User: The target is the TetR C-terminal Firmicutes type domain-containing transcriptional regulator from Lactobacillaceae.

Target sequence: MDLKNQTKLLFARELEEMLKTIPMDKIRIVDLCKRCNTIPQTFYYHFHDKYELVAWTFLYDFSKTYVNQDFEYSVKSIVDNLKQMNQRRVFYQKTYTQHSQNSIDQYIQKFNIHSAIDAMENHSQQPVTFDQLLEIKYHSYGMMGLFQEWINDKSTVSIEQLAQFQFDHTPDFLKIAYQNYSFKKISKKLH

Starting binder: MSFSGFFGIFLSFIKSLLEERGEDVTVDSIDDFLSSLLDNVDDDDDPVAKFLRRLRRRLRRYS

A model of the two together, with the target as the first chain:
Amino acid sequence: MDLKNQTKLLFARELEEMLKTIPMDKIRIVDLCKRCNTIPQTFYYHFHDKYELVAWTFLYDFSKTYVNQDFEYSVKSIVDNLKQMNQRRVFYQKTYTQHSQNSIDQYIQKFNIHSAIDAMENHSQQPVTFDQLLEIKYHSYGMMGLFQEWINDKSTVSIEQLAQFQFDHTPDFLKIAYQNYSFKKISKKLH
Amino acid sequence: MSFSGFFGIFLSFIKSLLEERGEDVTVDSIDDFLSSLLDNVDDDDDPVAKFLRRLRRRLRRYS
């Protein structure tokens, strides 16, 4: 267990157990703390509210895959990410409930596409072509949709099938860019 | 999931959380939430802190 995050991880685990039977909006911090054999002051030392705990837990799960590791974009790495989420499936289902096409959703889609463009242009040192942009958009829209169906139990696809499909349908130029776009390399880019 | 795709998925996740809180979701309210998370991370070299700083920079750049 990660000793510096032991208390936060205990909160995350007990929150997930509560979410199996109690809706997120009805979960009280005092009850969460009782389950953790602690007091609300300990919780509020770490988080302003239960939604910060949820966001931190998401970041913690994914930080283990993307930071301070030799990352390879592969079927295996995608499987590992999906398995990580699946270990907290109730947590993610109960806290990431749906998407819609409103202004912030359009911003998030734009952000995803620009992030892929940025990875490409950092790698190639040239603007993406029109055909590359279409492929980036197609891949981004399709994978977001398939992920949302998977996490929300609207599909029978397995983790292995979803990971294999994502990898097989990632354009070769984008696979190369993703290999060079690690968290560590991004930190260097800021200098 | 690639690192680039992770930013977008995380933003979608934050949007869902703010909606559950009953808040209007804007670029500013997302940034405020990220700032609050960053305040609770003790170590500059912490992977979560590095990710949050990068995300906030991109959020402001693309807004």

Reply: All structures and binding effects here are inferred by computation rather than observed.

User: In the binder's third helix, L55 rests against the target's F111. Is there any binding benefit from L55->Q?

Reply: None, it's a predicted liability. Glutamine only grazes F111, and its polar amide is probably a poor substitute for leucine beside an aromatic ring. The starting design remains the reference.

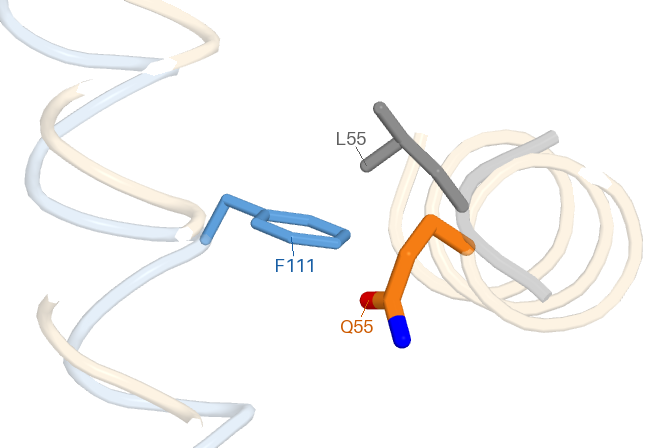
L55->Q beside target F111, with the old side chain gray, the new one orange and target residues blue. Throughout, dashed lines are the polar contacts of just the one model drawn; the text counts only contacts that most of the models share.

User: Binder N40, in the second helix, lies against target H46 and hydrogen-bonds to K8, E52 and the H46 backbone. Should the N40->K mutant bind worse than the reference?

Reply: No, it's predicted to bind about the same, so it isn't kept. Lysine hydrogen-bonds to the target's Y44 backbone and lies along H46, F47 and H48, perhaps just offsetting the bonds given up.

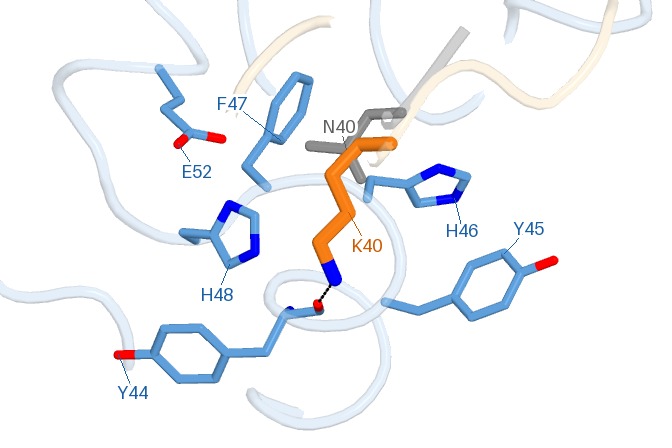
N40->K with target Y44, H46, F47, H48 and E52.

User: Binder R54, in the third helix, touches target I186 and L190. Tell me whether R54->V affects binding.

Reply: It seems to: predicted binding improves. Valine meets the target's F183, S187 and L190, a largely nonpolar patch that likely suits a compact hydrocarbon better than a long, charged side chain. Elsewhere, binder N40 loses its hydrogen bond to target E52. This mutant becomes the reference.

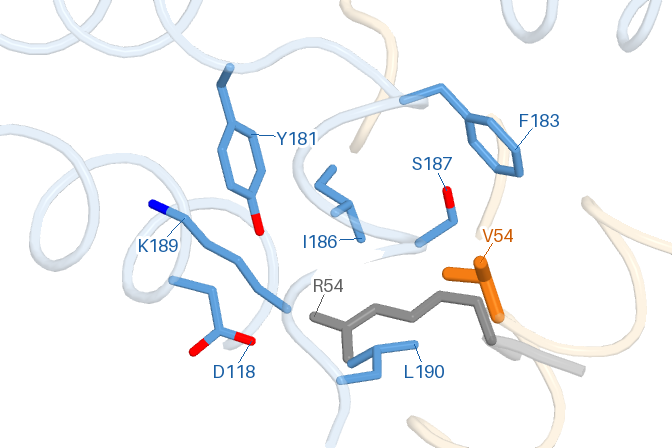
R54->V with target F183, I186, S187 and L190.

User: Binder N40 still has its contacts with target K8 and H46. Is there any benefit from N40->K on this background?

Reply: Yes, a predicted benefit, and it joins the reference. Lysine again reaches the target's Y44 backbone and H46, F47 and H48. With the E52 bond already gone, replacing asparagine may now cost less, so a substitution's value can depend on the rest of the design.

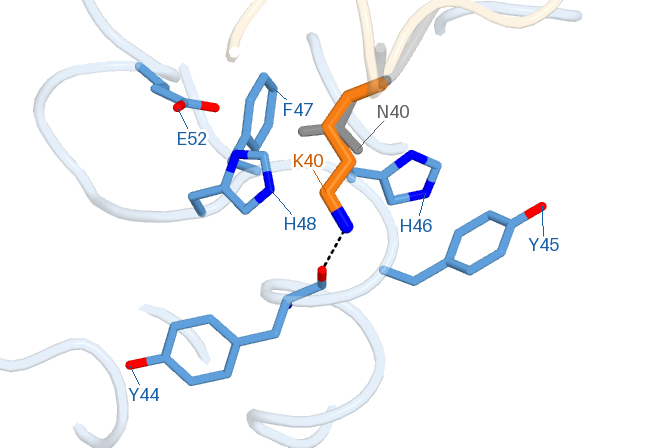
N40->K in the V54 binder, with target Y44, H46, F47 and H48.

User: Binder L37, in the second helix, sits against target E52 and A55. Should L37->G bind worse than the reference?

Reply: Yes, far worse in the prediction, so leucine stays. Glycine hardly reaches E52 and leaves A55 altogether. Removing the side chain probably opens a gap, and glycine's flexibility may also loosen the helix.

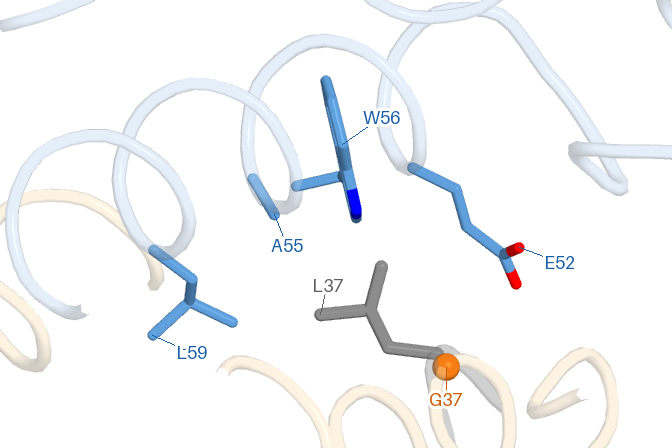
L37->G with target E52 and A55.

User: The binder's first residue, M1, hydrogen-bonds through its backbone to target Y66. Does M1->I affect binding?

Reply: It doesn't appear to in the prediction, and methionine stays. Isoleucine keeps that bond, adds backbone bonds to target N81 and Q166, and touches F147. Extra contacts at a potentially mobile chain end may count for little.

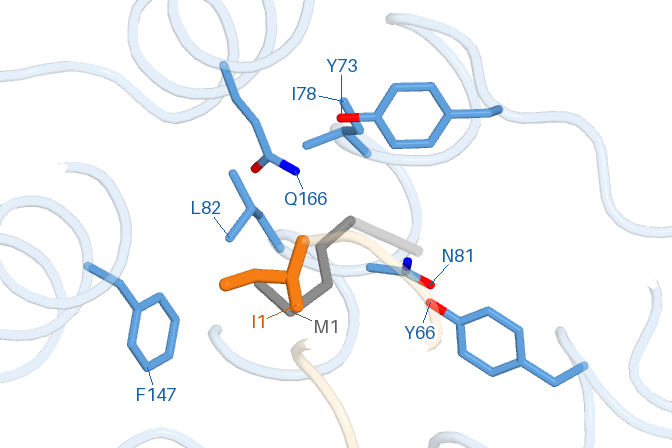
M1->I with target Y66, N81, F147 and Q166.

User: Binder F3, in the first helix, nestles among target Y66, Y181, S182, F183 and I186. Any benefit from F3->H?

Reply: None, it's expected to be a liability and is dropped. Histidine loses all those partners and touches target F71 instead. Its ring is probably too polar for this mostly hydrophobic cluster.

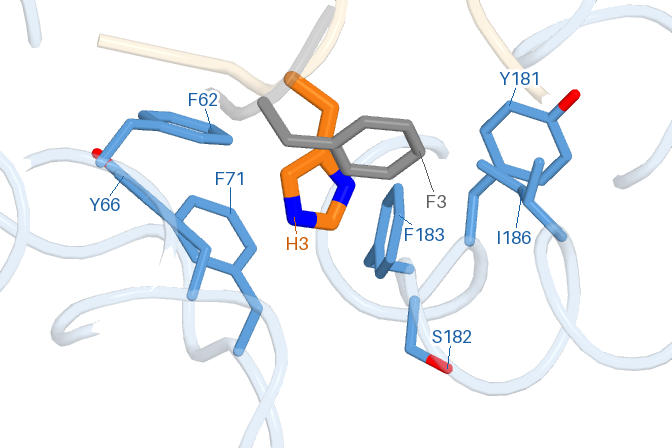
F3->H with target Y66, F71, F183 and I186.

User: Further along that helix, binder F13 contacts target V54, F58, Y92 and T95. Should F13->I bind worse than the reference?

Reply: No, it's predicted to bind better, and it is carried forward. Isoleucine trades the target's V54 for Y96 and keeps the other partners. Binder I9 also gains Y96, and binder R21 forms a salt bridge with target E52. A smaller hydrophobic side chain may let the helix settle more comfortably among the aromatic rings.

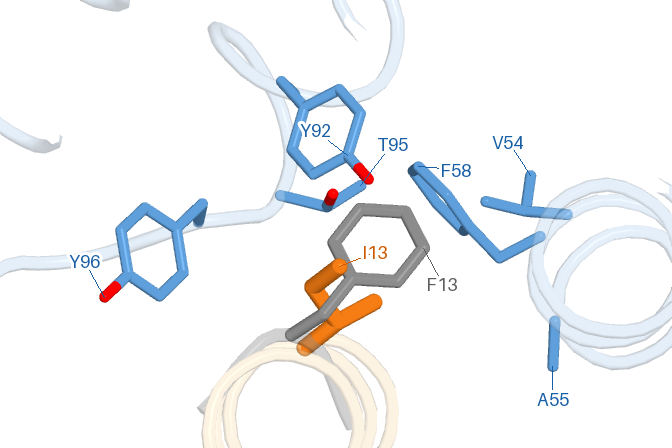
F13->I with target V54, F58, Y92, T95 and Y96.

User: One turn earlier, binder I9 touches target Y96, M144 and F147. Tell me whether I9->F affects binding.

Reply: It seems to: modelled binding weakens, so isoleucine stays. Phenylalanine keeps Y96 but leaves M144 and F147 for the target's M85 and Y92. Binder I13 also loses target T95 and Y96, which suggests that the larger ring disturbs its neighbor's fit.

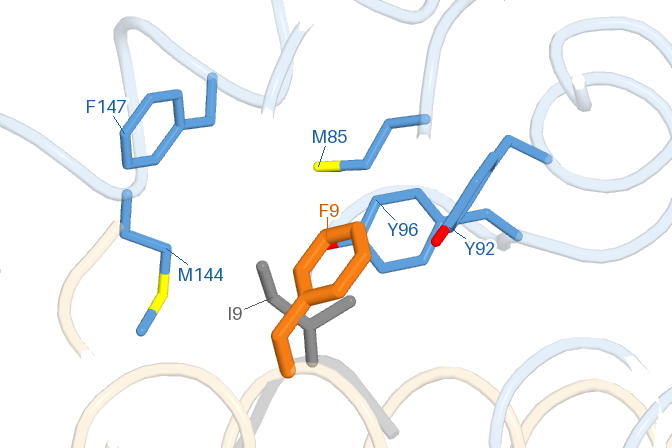
I9->F with target M85, Y92, Y96, M144 and F147.

User: Binder G8, also in the first helix, makes a backbone hydrogen bond to target N112. Any benefit from G8->A?

Reply: No predicted benefit, no harm, and the reference is unchanged. Alanine rests against N112 without the hydrogen bond. The methyl group apparently fits, and its contact may compensate for the lost bond.

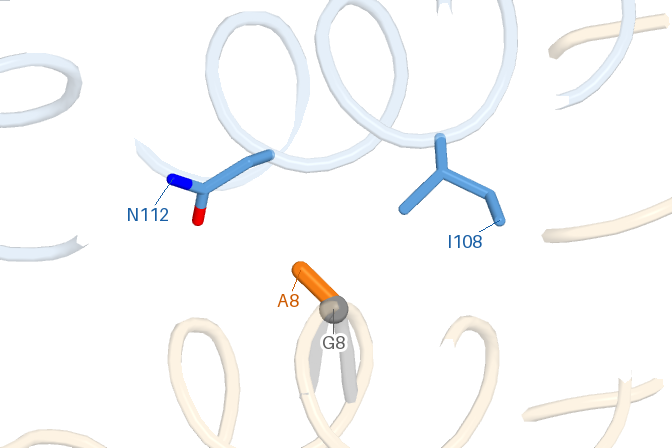
G8->A with target I108 and N112.

User: Late in the first helix, binder E20 touches target M24 and Y51 and hydrogen-bonds to the backbone of D25, close to that residue's negative charge. Should E20->D bind worse?

Reply: No, it's computed to be about the same as the reference and isn't adopted. Aspartate still touches M24 and Y51, and hydrogen-bonds to Y51 in place of D25. Relief from the like charge may be balanced by the loss of binder R21's salt bridge to target E52.

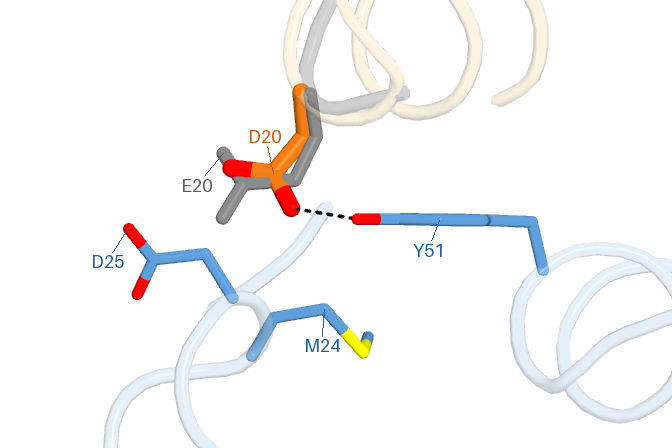
E20->D with target M24, D25 and Y51.

User: Back at binder F3, which lies against target Y66, Y181, S182, F183 and I186, does F3->L affect binding?

Reply: It doesn't appear to, going by the prediction, so phenylalanine stays. Leucine holds on to Y66, F183 and I186. Compared with histidine, this suggests that being hydrophobic matters more here than having a ring.

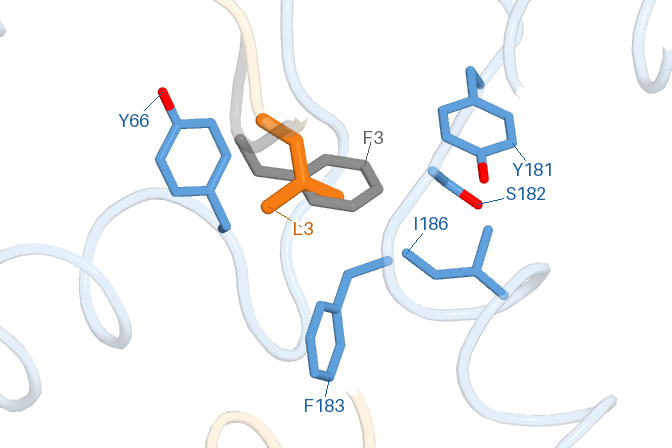
F3->L with target Y66, F183 and I186.

User: Binder S12, midway along the first helix, touches target Y96. Any benefit from S12->D?

Reply: None, it's a predicted liability, and serine stays. Aspartate still touches Y96 but brings a negative charge near the target's D105. Repulsion is a likely cause, possibly along with the cost of partly burying a charge.

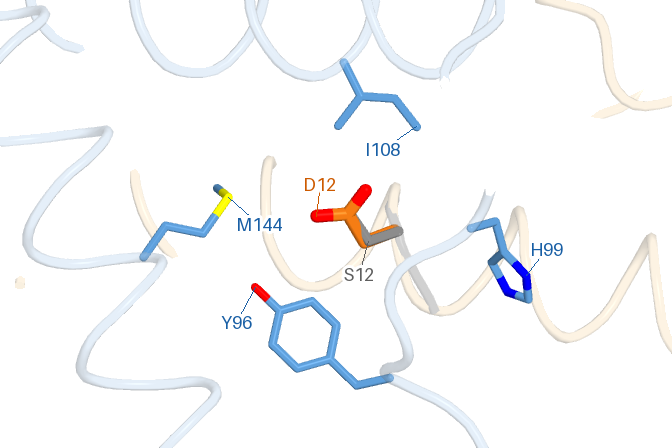
S12->D with target Y96, H99, I108 and M144.

User: Take binder F3 again, with its partners Y66, Y181, S182, F183 and I186 on the target. Should F3->V bind worse than the reference?

Reply: No, the prediction is about the same, and the reference stands. Valine reaches only Y66 and I186, which apparently suffices. The site seems to tolerate a range of sizes, provided the side chain is nonpolar.

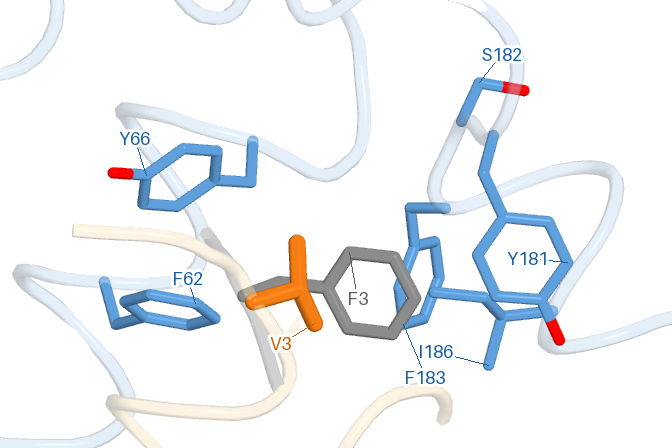
F3->V with target Y66, F183 and I186.

User: In the third helix, binder L52 lies against the target's L59. Tell me whether L52->Q affects binding.

Reply: It seems to: predicted binding weakens, and the mutant is set aside. Glutamine still touches that leucine, but binder K50 loses target V67 and binder L55 loses target F111. A polar group on this hydrophobic face may unsettle the helix.

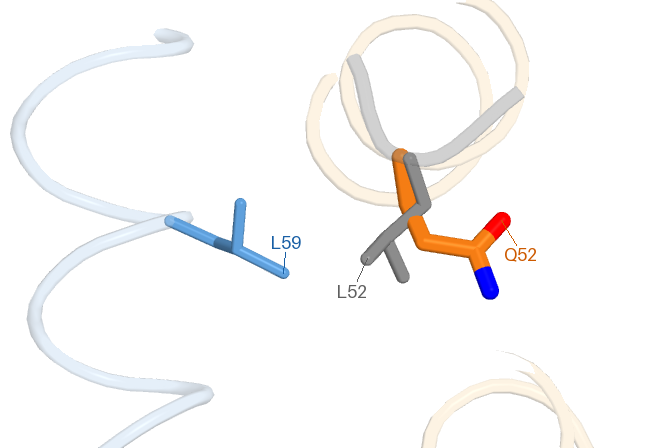
L52->Q beside target L59.

User: At that same contact between binder L52 and target L59, is there any benefit from L52->F?

Reply: None, it's predicted to be a large liability and isn't kept. Phenylalanine also touches the target's L59, and the same neighboring contacts with V67 and F111 disappear. The contacts alone don't explain why it fares worse than glutamine, though the bulky ring may crowd the helices. The position seems to need leucine's shape as well as its nonpolar character.

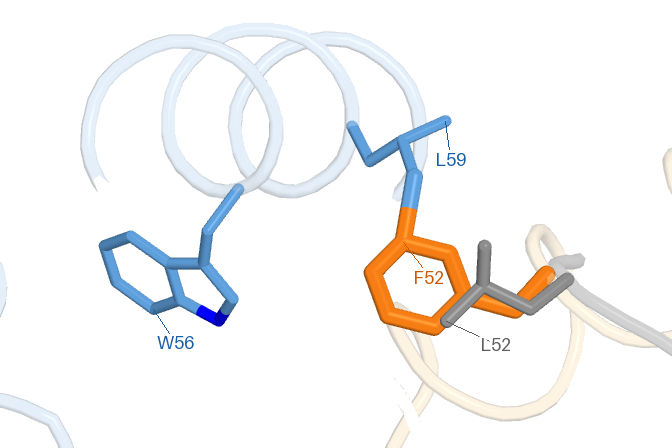
L52->F with target W56 and L59.

User: Which design comes out best overall?

Reply: The one carrying F13->I + N40->K + R54->V. It is predicted to bind far better than the start, with a confidently modelled interface.

Its sequence: MSFSGFFGIFLSIIKSLLEERGEDVTVDSIDDFLSSLLDKVDDDDDPVAKFLRVLRRRLRRYS

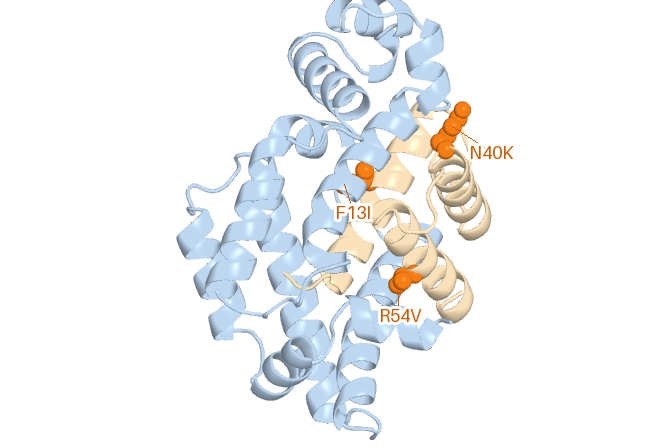
The final complex, with the target pale blue, the binder pale orange and the side chains that differ from the start as orange spheres.

User: What does this target want from a binder?

Reply: The predictions favor a broad hydrophobic face with carefully sized side chains. In the binder's first helix, position 3 needs a nonpolar residue against target Y66 and I186, with phenylalanine, leucine and valine all serving. Isoleucine is preferred to phenylalanine at both 9, by target M144 and F147, and 13, by target F58, Y92 and Y96. Binder F6, F7, F10 and L11 also cover nonpolar surface, though they are untested.

In the other helices, the predictions favor leucine at binder positions 37, 52 and 55, facing target A55, L59 and F111 respectively, and valine at 54, facing target F183 and L190. Lysine at binder position 40, reaching the target's Y44 backbone, is favored once that valine is present. Binder K15, R21 and R58 form modelled salt bridges with target D105, D49 and D118 respectively, also untested, while binder positions 1, 8 and 20 tolerate the substitutions tried.

The predictions argue against polar side chains at binder positions 3, 52 and 55, and against a negative charge at 12, near target D105. The largest expected losses come from stripping position 37 down to glycine and from putting phenylalanine at 52.